The starting design is an 88-residue helical minibinder that rests its second, third and fourth helices against the target, a protein adenylyltransferase or one domain of it.

Target sequence: MKREQALKLLREHKQEFEEQYGITRLGIFGSVARDEAVDSSDVDVVVEMPPDMFARVSLKEELETIFRSKVDLVRYWRRMNHYLKRRIDREAYYV

Starting design: SEEIEKEFKEELAEALEKIKNSNFDSYKKKEELDRALSKQISRAMKLGLTKEEMIKIFARIGEALKDDIKEVLGSEEELKEFFAQFAQ

Predicted starting complex, target first:
């Protein structure tokens, strides 16, 4: 999946996700964001949202349907993994 | 049902044992715990459990497995943050 294809799909659904899951930011990072993804690549998605694991699992599964790919959904928050935070800060494209 | 809850608990306990016995660093162990729990929550949703039912079931499972979960997470503070995700 190309970066711009993934961003287009996220933009098309962002308002629904804001309303349904309470997200305030939505973006991609990792190999798709770098345009280095192959067909088997997971899509790395970053969100800012309340700490609700049930909502996060629901959103991940909805994204997997939209992308027709496995999704690694990461919540961005102050106390998250330092290495992951730095990678997202460097690579992420937000919609 | 009690049988479904028992199955979820057994699957999580097995996953926790594998994580504890792995050579993963602390970040990878936490990632694997999140993946294992997310898998069980996904199964519960597909079985038609409501959010209220899932909160109760996973709170009981988390309490039953809290020592193993704390060992993976590494601190009481992280254990509290882990359980906060299910308080909604």
């Amino acid at each position: 999946m190309k970066r711009e294809q993934a961003l287009k799909l996220l933009r098309e659904h962002k308002q629904e996700f804001e309303e349904q899951y309470g997200i305030t930011r939505l973006g991609i990072f990792g190999s798709v964001a770098r345009d280095e993804a192959v067909d088997s690549s997971d899509v790395d998605v970053v969100v800012e949202m309340p700490p609700d694991m049930f909502a996060r699992v629901s959103l991940k599964e909805e994204l997997e349907t939209i992308f027709r790919s496995k999704v690694d959904l990461v919540r961005y928050w102050r106390r998250m993994n330092h290495y992951l935070k730095r990678r997202i800060d460097r690579e992420a494209y937000y919609v | 049902s009690e049988e479904i809850e028992k199955e979820f608990k057994e699957e999580l306990a097995e996953a926790l044992e594998k994580i504890k016995n792995s050579n993963f660093d602390s970040y990878k162990k936490k990632e694997e715990l999140d993946r294992a729990l997310s898998k069980q929550i996904s199964r519960a949703m597909k079985l038609g459990l409501t959010k209220e039912e899932m909160i109760k079931i996973f709170a009981r499972i988390g309490e039953a497995l809290k020592d193993d979960i704390k060992e993976v997470l590494g601190s009481e503070e992280e254990l509290k943050e882990f359980f906060a995700q299910f308080a909604q």

The binder's Leu37, Ile41, Met45, Met54, Ile55 and Phe86 cover a hydrophobic patch formed by the target's Met53, Phe54 and Val57. Around it, the binder's Asp34, Lys51 and Glu81 form salt bridges with the target's Arg56, Asp52 and Arg79, respectively. Every structure and outcome here is a computer prediction, not a measurement. Each round makes substitutions in the baseline, the best binder so far.

## Round 1: Positions 81 and 88

Changing glutamate 81 to lysine and glutamine 88 to glycine is predicted to diminish binding sharply. Glu81, in helix 4, lies against the target's Trp77 and pairs with Arg79, while Gln88, at the binder's tail, touches the target's Asp52. Neither replacement keeps a steady contact, and the binder's Gln85 loses its backbone hydrogen bond to the target's Met53. Placing lysine near an arginine is a plausible cause, though glycine may contribute.

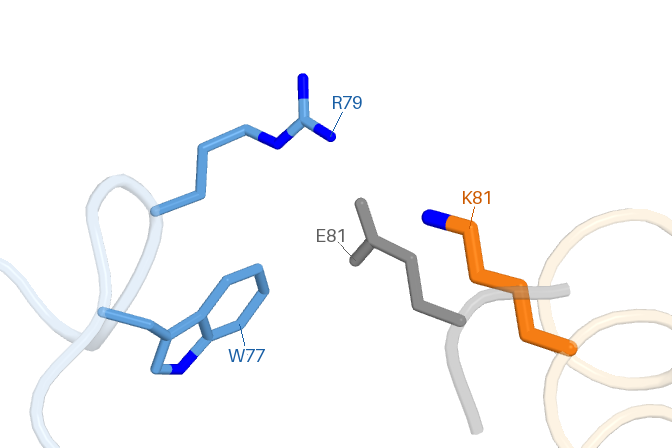
Glutamate 81 to lysine beside the target's Trp77 and Arg79, with the old side chain gray, the new one orange and target residues blue. Here and below, any dashes link polar atoms that lie close in one sampled model; the text counts only contacts that most of the models share.

## Round 2: Position 38

Serine 38 to glutamate is predicted to boost binding. The small serine in helix 2 only grazes the target's Met53 and Val57. Glutamate reaches Arg56 for a salt bridge and lays its carbon stem against Val57, apparently outweighing a lost contact between the binder's Leu37 and the target's Met53. This design becomes the baseline.

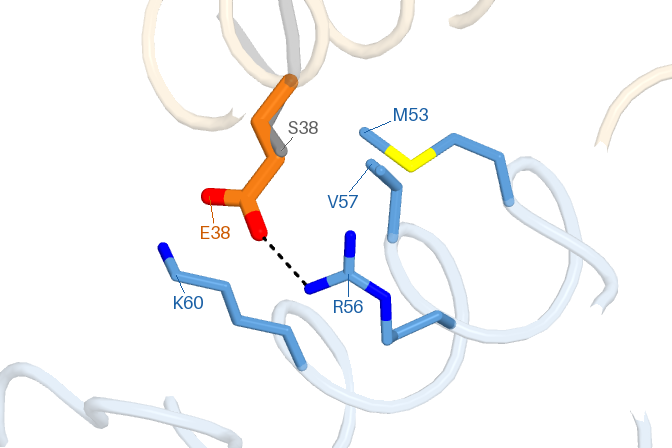
Serine 38 to glutamate, with the target's Met53, Arg56, Val57 and Lys60.

## Round 3: Positions 38 and 55

With glutamate 38 to aspartate and isoleucine 55 to valine, the modelled interaction gets much weaker. Each side chain loses one carbon. Asp38 still pairs with the target's Arg56 but leaves Val57, and the binder's Asp34 loses its own bridge to that arginine. Val55, in helix 3, still meets the target's Phe54. Shorter reach at 38 may matter, but the two effects cannot be separated.

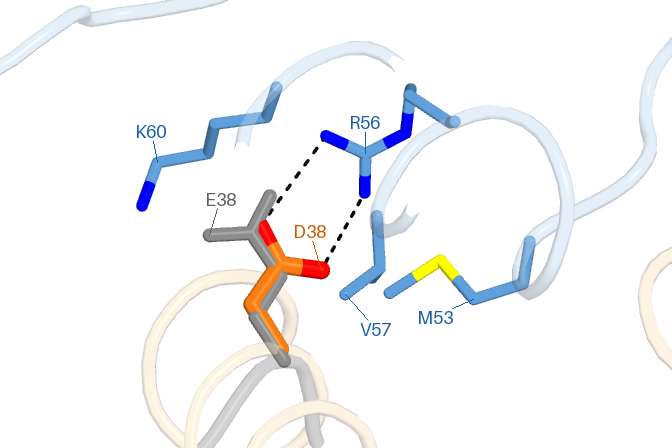
Glutamate 38 to aspartate near the target's Met53, Arg56, Val57 and Lys60.

## Round 4: Position 85

Glutamine 85 to glutamate is expected to hurt badly. This helix 4 residue keeps its backbone hydrogen bond to the target's Met53 and gains salt bridges with Arg56 and Arg75. However, it leaves the target's Pro51, and the binder's Phe86 slips off Met53. The new ion pairs may not repay the disturbed packing and the cost of stripping water from a charge.

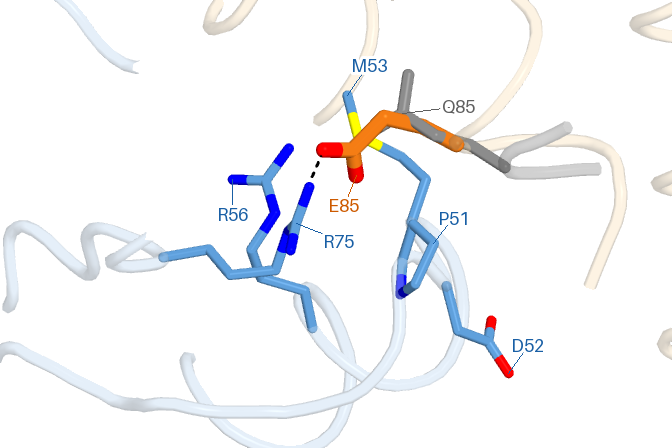
Glutamine 85 to glutamate among the target's Pro51, Asp52, Met53, Arg56 and Arg75.

## Round 5: Positions 54 and 86

Methionine 54 to phenylalanine, together with phenylalanine 86 to lysine, is predicted to be very damaging. The new ring in helix 3 touches the target's Phe54, as methionine did. Lys86 keeps the target's Met53 but loses Phe54 and brings positive charge close to Arg56, a likely repulsion. The backbone bond from the binder's Gln85 also disappears, as does a bridge from its Glu77 to the target's Arg79.

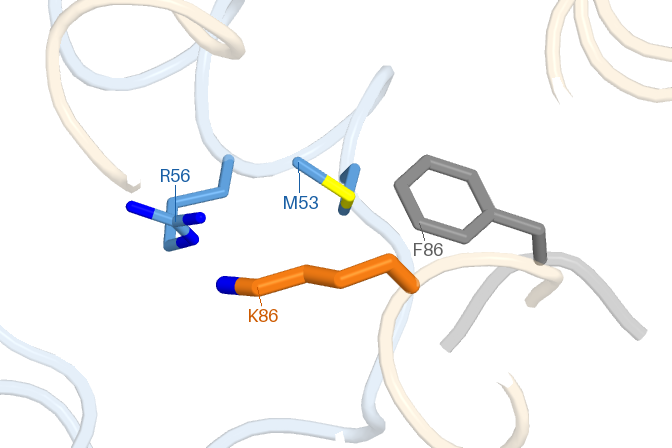
Phenylalanine 86 to lysine near the target's Met53 and Arg56, with the old binder laid onto the new pose.

## Round 6: Position 34

The modelled interaction gets weaker when aspartate 34 changes to phenylalanine. This helix 2 position trades its salt bridge with the target's Arg56 for nonpolar contact with Met53. At the rim of the patch, a complementary charge seems to be worth more than extra hydrophobic surface.

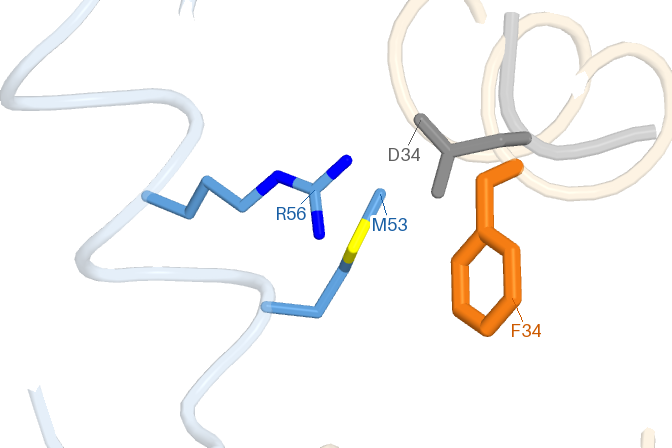
Aspartate 34 to phenylalanine beside the target's Met53 and Arg56.

## Round 7: Positions 41 and 85

Isoleucine 41 to methionine and glutamine 85 to alanine are together predicted to diminish binding greatly. Ile41, in helix 2, spans the target's Met53, Phe54 and Val57, whereas methionine misses Val57. Ala85 only brushes the target's Pro51 and Met53, and the backbone hydrogen bond is gone. Either loss could loosen the central fit.

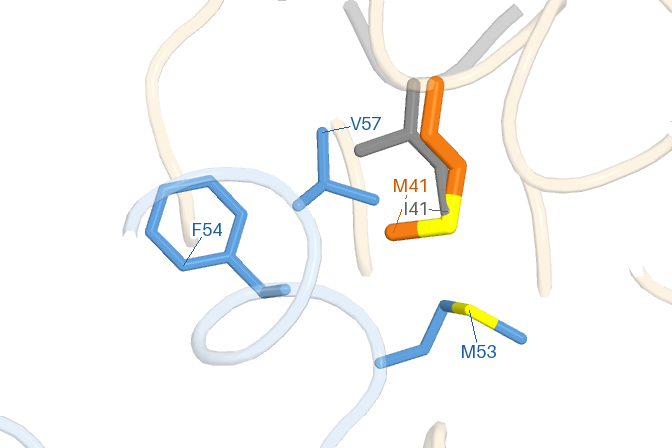
Isoleucine 41 to methionine against the target's Met53, Phe54 and Val57.

## Round 8: Positions 38 and 86

Pairing glutamate 38 to aspartate with phenylalanine 86 to methionine is expected to hurt considerably. Here Asp38 retains both Arg56 and Val57 on the target, while Met86 keeps Met53 but loses Phe54. The salt bridges from the binder's Asp34 and Glu81 both break. The Asp34 bridge has now failed in both designs carrying Asp38, suggesting that glutamate shares the target's Arg56 more comfortably.

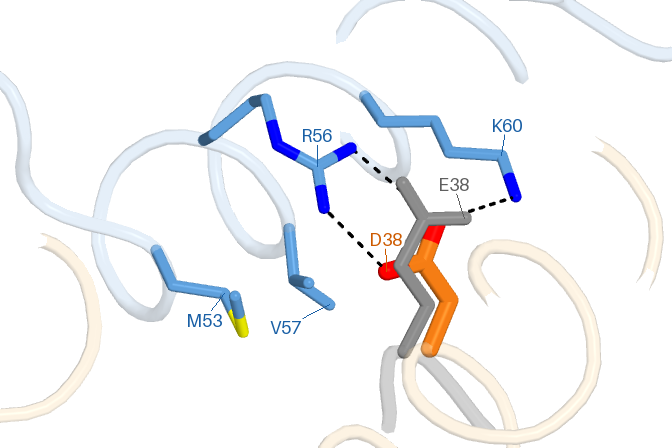
Glutamate 38 to aspartate, shown with the target's Met53, Arg56, Val57 and Lys60.

## Round 9: Positions 34 and 85

Substituting aspartate 34 to glutamine and glutamine 85 to isoleucine makes the modelled interaction far weaker. Neutral Gln34 touches the target's Met53 in place of bridging to Arg56. Ile85 also touches Met53, but lacks the backbone hydrogen bond and the contact with Pro51. Nonpolar contact appears to be a poor exchange for these polar links.

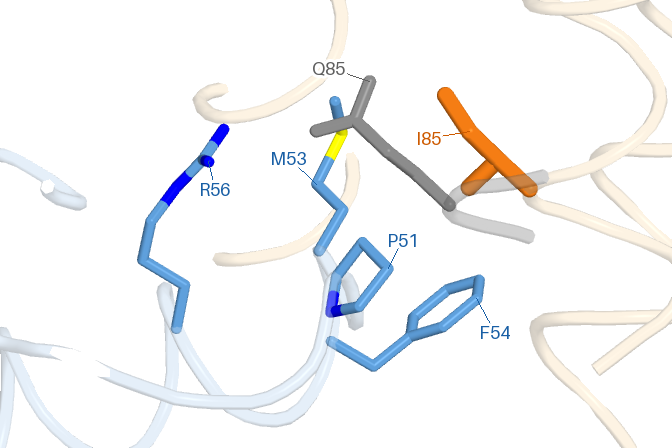
Glutamine 85 to isoleucine, with the target's Pro51, Met53, Phe54 and Arg56.

## Round 10: Positions 51 and 81

Lysine 51 to tyrosine, combined with glutamate 81 to methionine, is predicted to be severely damaging. In the baseline, Lys51 of helix 3 pairs with the target's Asp52 and leans on Phe54, while Glu81 pairs with Arg79. Neither replacement carries a charge, so two anchors are presumably lost. The complex cannot be placed reliably, leaving the new contacts unknown.

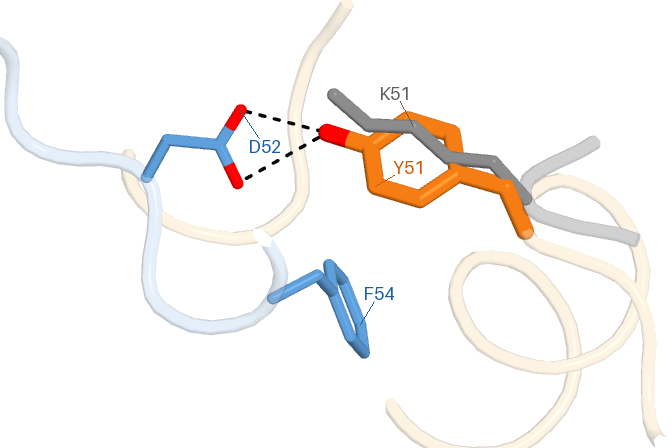
Lysine 51 to tyrosine, drawn with the target's Asp52 and Phe54.

## Round 11: Positions 81 and 85

Glutamate 81 to alanine plus glutamine 85 to threonine is predicted to diminish binding steeply. Ala81 has no lasting contact with the target's Trp77 or Arg79. Thr85 only skims the target's Met53 and Phe54, without the backbone bond, and the binder's Phe86 leaves Met53. Helix 4 seems to lose its hold at two points.

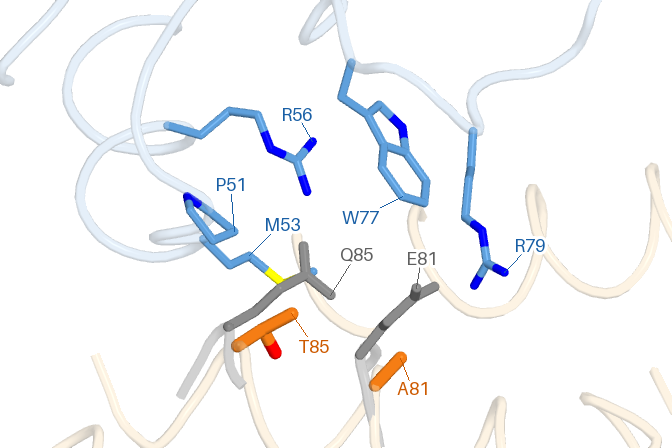
Glutamine 85 to threonine and glutamate 81 to alanine, with the target's Pro51, Met53, Arg56, Trp77 and Arg79.

## Round 12: Positions 45 and 55

Methionine 45 to lysine and isoleucine 55 to lysine are jointly predicted to be advantageous. Position 45, in helix 2, gives up the target's Phe54 and Val57 for a hydrogen bond to Ser58 and a salt bridge with Glu61. Lys55 still touches the target's Phe54, as lysine's long carbon stem allows, and the binder's Leu37 returns to Met53. The new polar links offer a plausible explanation, though neither substitution is tested alone. Both join Glu38 in the baseline.

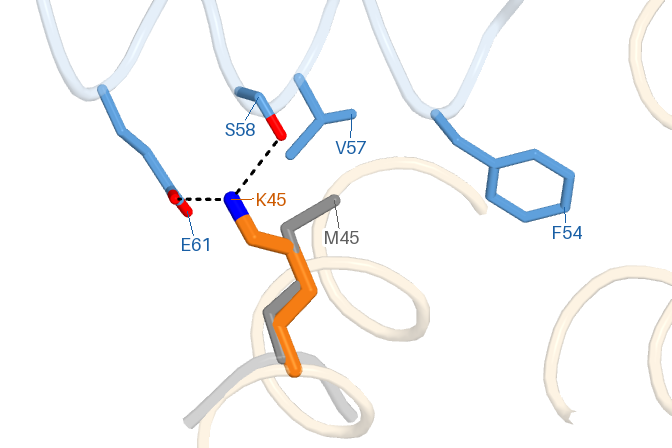
Methionine 45 to lysine near the target's Phe54, Val57, Ser58 and Glu61.

## Round 13: Positions 84 and 88

Alanine 84 to glutamate with glutamine 88 to asparagine is predicted to be tolerated, leaving binding about the same. Glu84, like alanine, hardly reaches the target's Pro51. Asn88 keeps the contact with the target's Asp52 and adds a hydrogen bond to the backbone of Pro51, while the binder's Gln85 loses touch with that proline. These changes may cancel, and the baseline is unchanged.

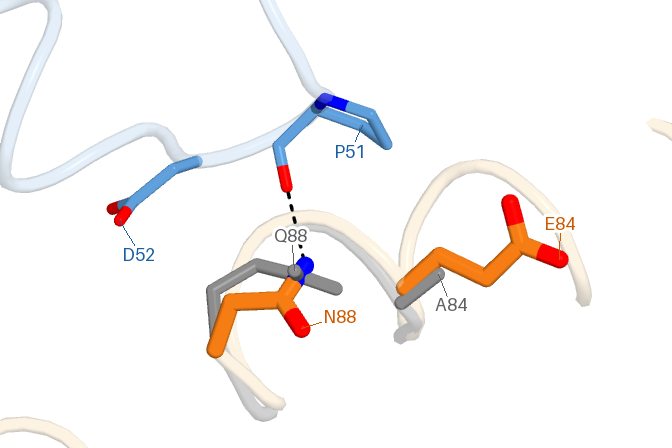
Glutamine 88 to asparagine and alanine 84 to glutamate beside the target's Pro51 and Asp52.

## Round 14: Positions 85 and 86

The modelled interaction gets much weaker with glutamine 85 to glutamate and phenylalanine 86 to leucine. Glu85 keeps the backbone bond, bridges to the target's Arg56 and also touches the acidic Asp52. Leu86 preserves contact with the target's Met53 and Phe54, though the binder's Tyr27 leaves the target's Tyr83. The contacts do not explain so large a drop, but Glu85 alone fared similarly in round 4, so leucine need not be responsible.

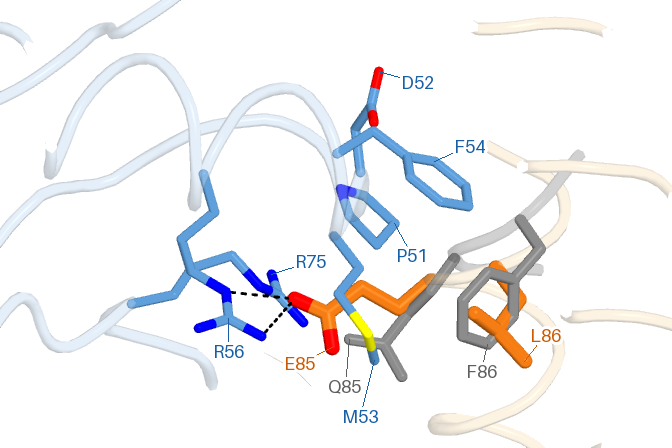
Glutamine 85 to glutamate and phenylalanine 86 to leucine, with the target's Pro51, Asp52, Met53, Phe54, Arg56 and Arg75.

## Round 15: Positions 77 and 81

Glutamate 77 to glutamine and glutamate 81 to asparagine are expected to hurt substantially. Both helix 4 glutamates pair with the target's Arg79, and neither amide can. Gln77 still lies against that arginine, while Asn81 retains only the target's Trp77. A new hydrogen bond from the binder's Gln85 to the target's Arg56 apparently cannot compensate.

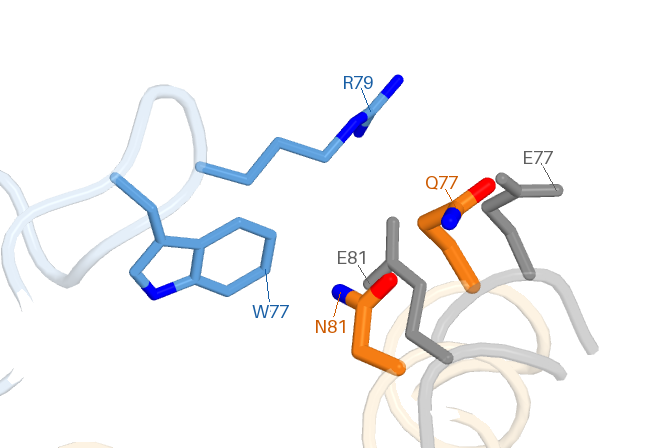
Glutamate 81 to asparagine and glutamate 77 to glutamine beside the target's Trp77 and Arg79.

## Round 16: Positions 27 and 37

Tyrosine 27 to arginine and leucine 37 to threonine, both in helix 2, are predicted to diminish binding. Arg27 keeps contact with the target's Asn81 but loses Tyr83, and the smaller Thr37 scarcely meets Met53. The binder's Asp34, Glu38 and Gln85 gain contact with that methionine, but Asp34 loses its bridge to the target's Arg56. Any of these losses could contribute.

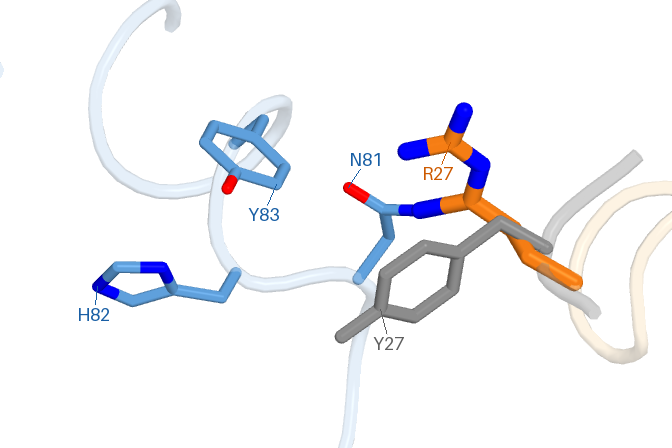
Tyrosine 27 to arginine near the target's Asn81, His82 and Tyr83.

## Round 17: Positions 77 and 81

Glutamate 77 to glutamine and glutamate 81 to aspartate are expected to help. Gln77 again touches the target's Arg79 without a salt bridge, but Asp81 keeps both its bridge to Arg79 and its contact with Trp77. This design differs from that of round 15 only in having aspartate instead of asparagine, which points to the negative charge at 81. Why it surpasses two glutamates is unclear from the contacts. Both substitutions enter the baseline.

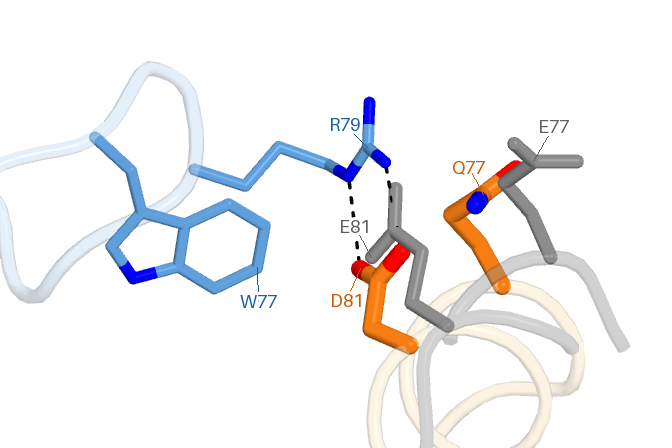
Glutamate 81 to aspartate and glutamate 77 to glutamine beside the target's Trp77 and Arg79.

## What the target wants

The best design comes from round 17. It carries Glu38, Lys45, Lys55, Gln77 and Asp81, and is predicted to bind far better than the start, with a confidently modelled interface.

Final design: SEEIEKEFKEELAEALEKIKNSNFDSYKKKEELDRALEKQISRAKKLGLTKEEMKKIFARIGEALKDDIKEVLGSEQELKDFFAQFAQ

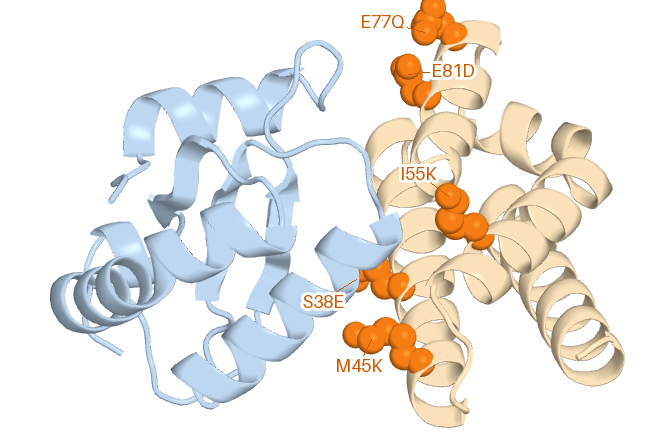
The whole final complex, with the target pale blue, the binder pale orange and side chains that differ from the start as orange spheres.

The predictions favor a hydrophobic center ringed by matched charges. The binder's Leu37, Ile41, Met54, Phe58 and Phe86 cover the target's Met53, Phe54 and Val57, while Tyr27 rests on the target's Asn81 and Tyr83. Evidence for individual side chains here is limited, since none is changed alone.

At the rim, the predictions favor aspartate at binder position 34 and glutamate at 38, facing the target's Arg56, with Glu38 also reaching Lys60 in the final complex. They favor an acid at 81 for the target's Arg79, and lysines at 45 and 51 for its Glu61 and Asp52. Glutamine suits position 85, where the backbone bonds to the target's Met53, and every design that replaces it fares much worse.

The changes to avoid, on these predictions, are removing the charge at binder position 34 or 81, placing a positive charge at 86 near the target's Arg56, and putting an acid at 85, even though it forms extra salt bridges.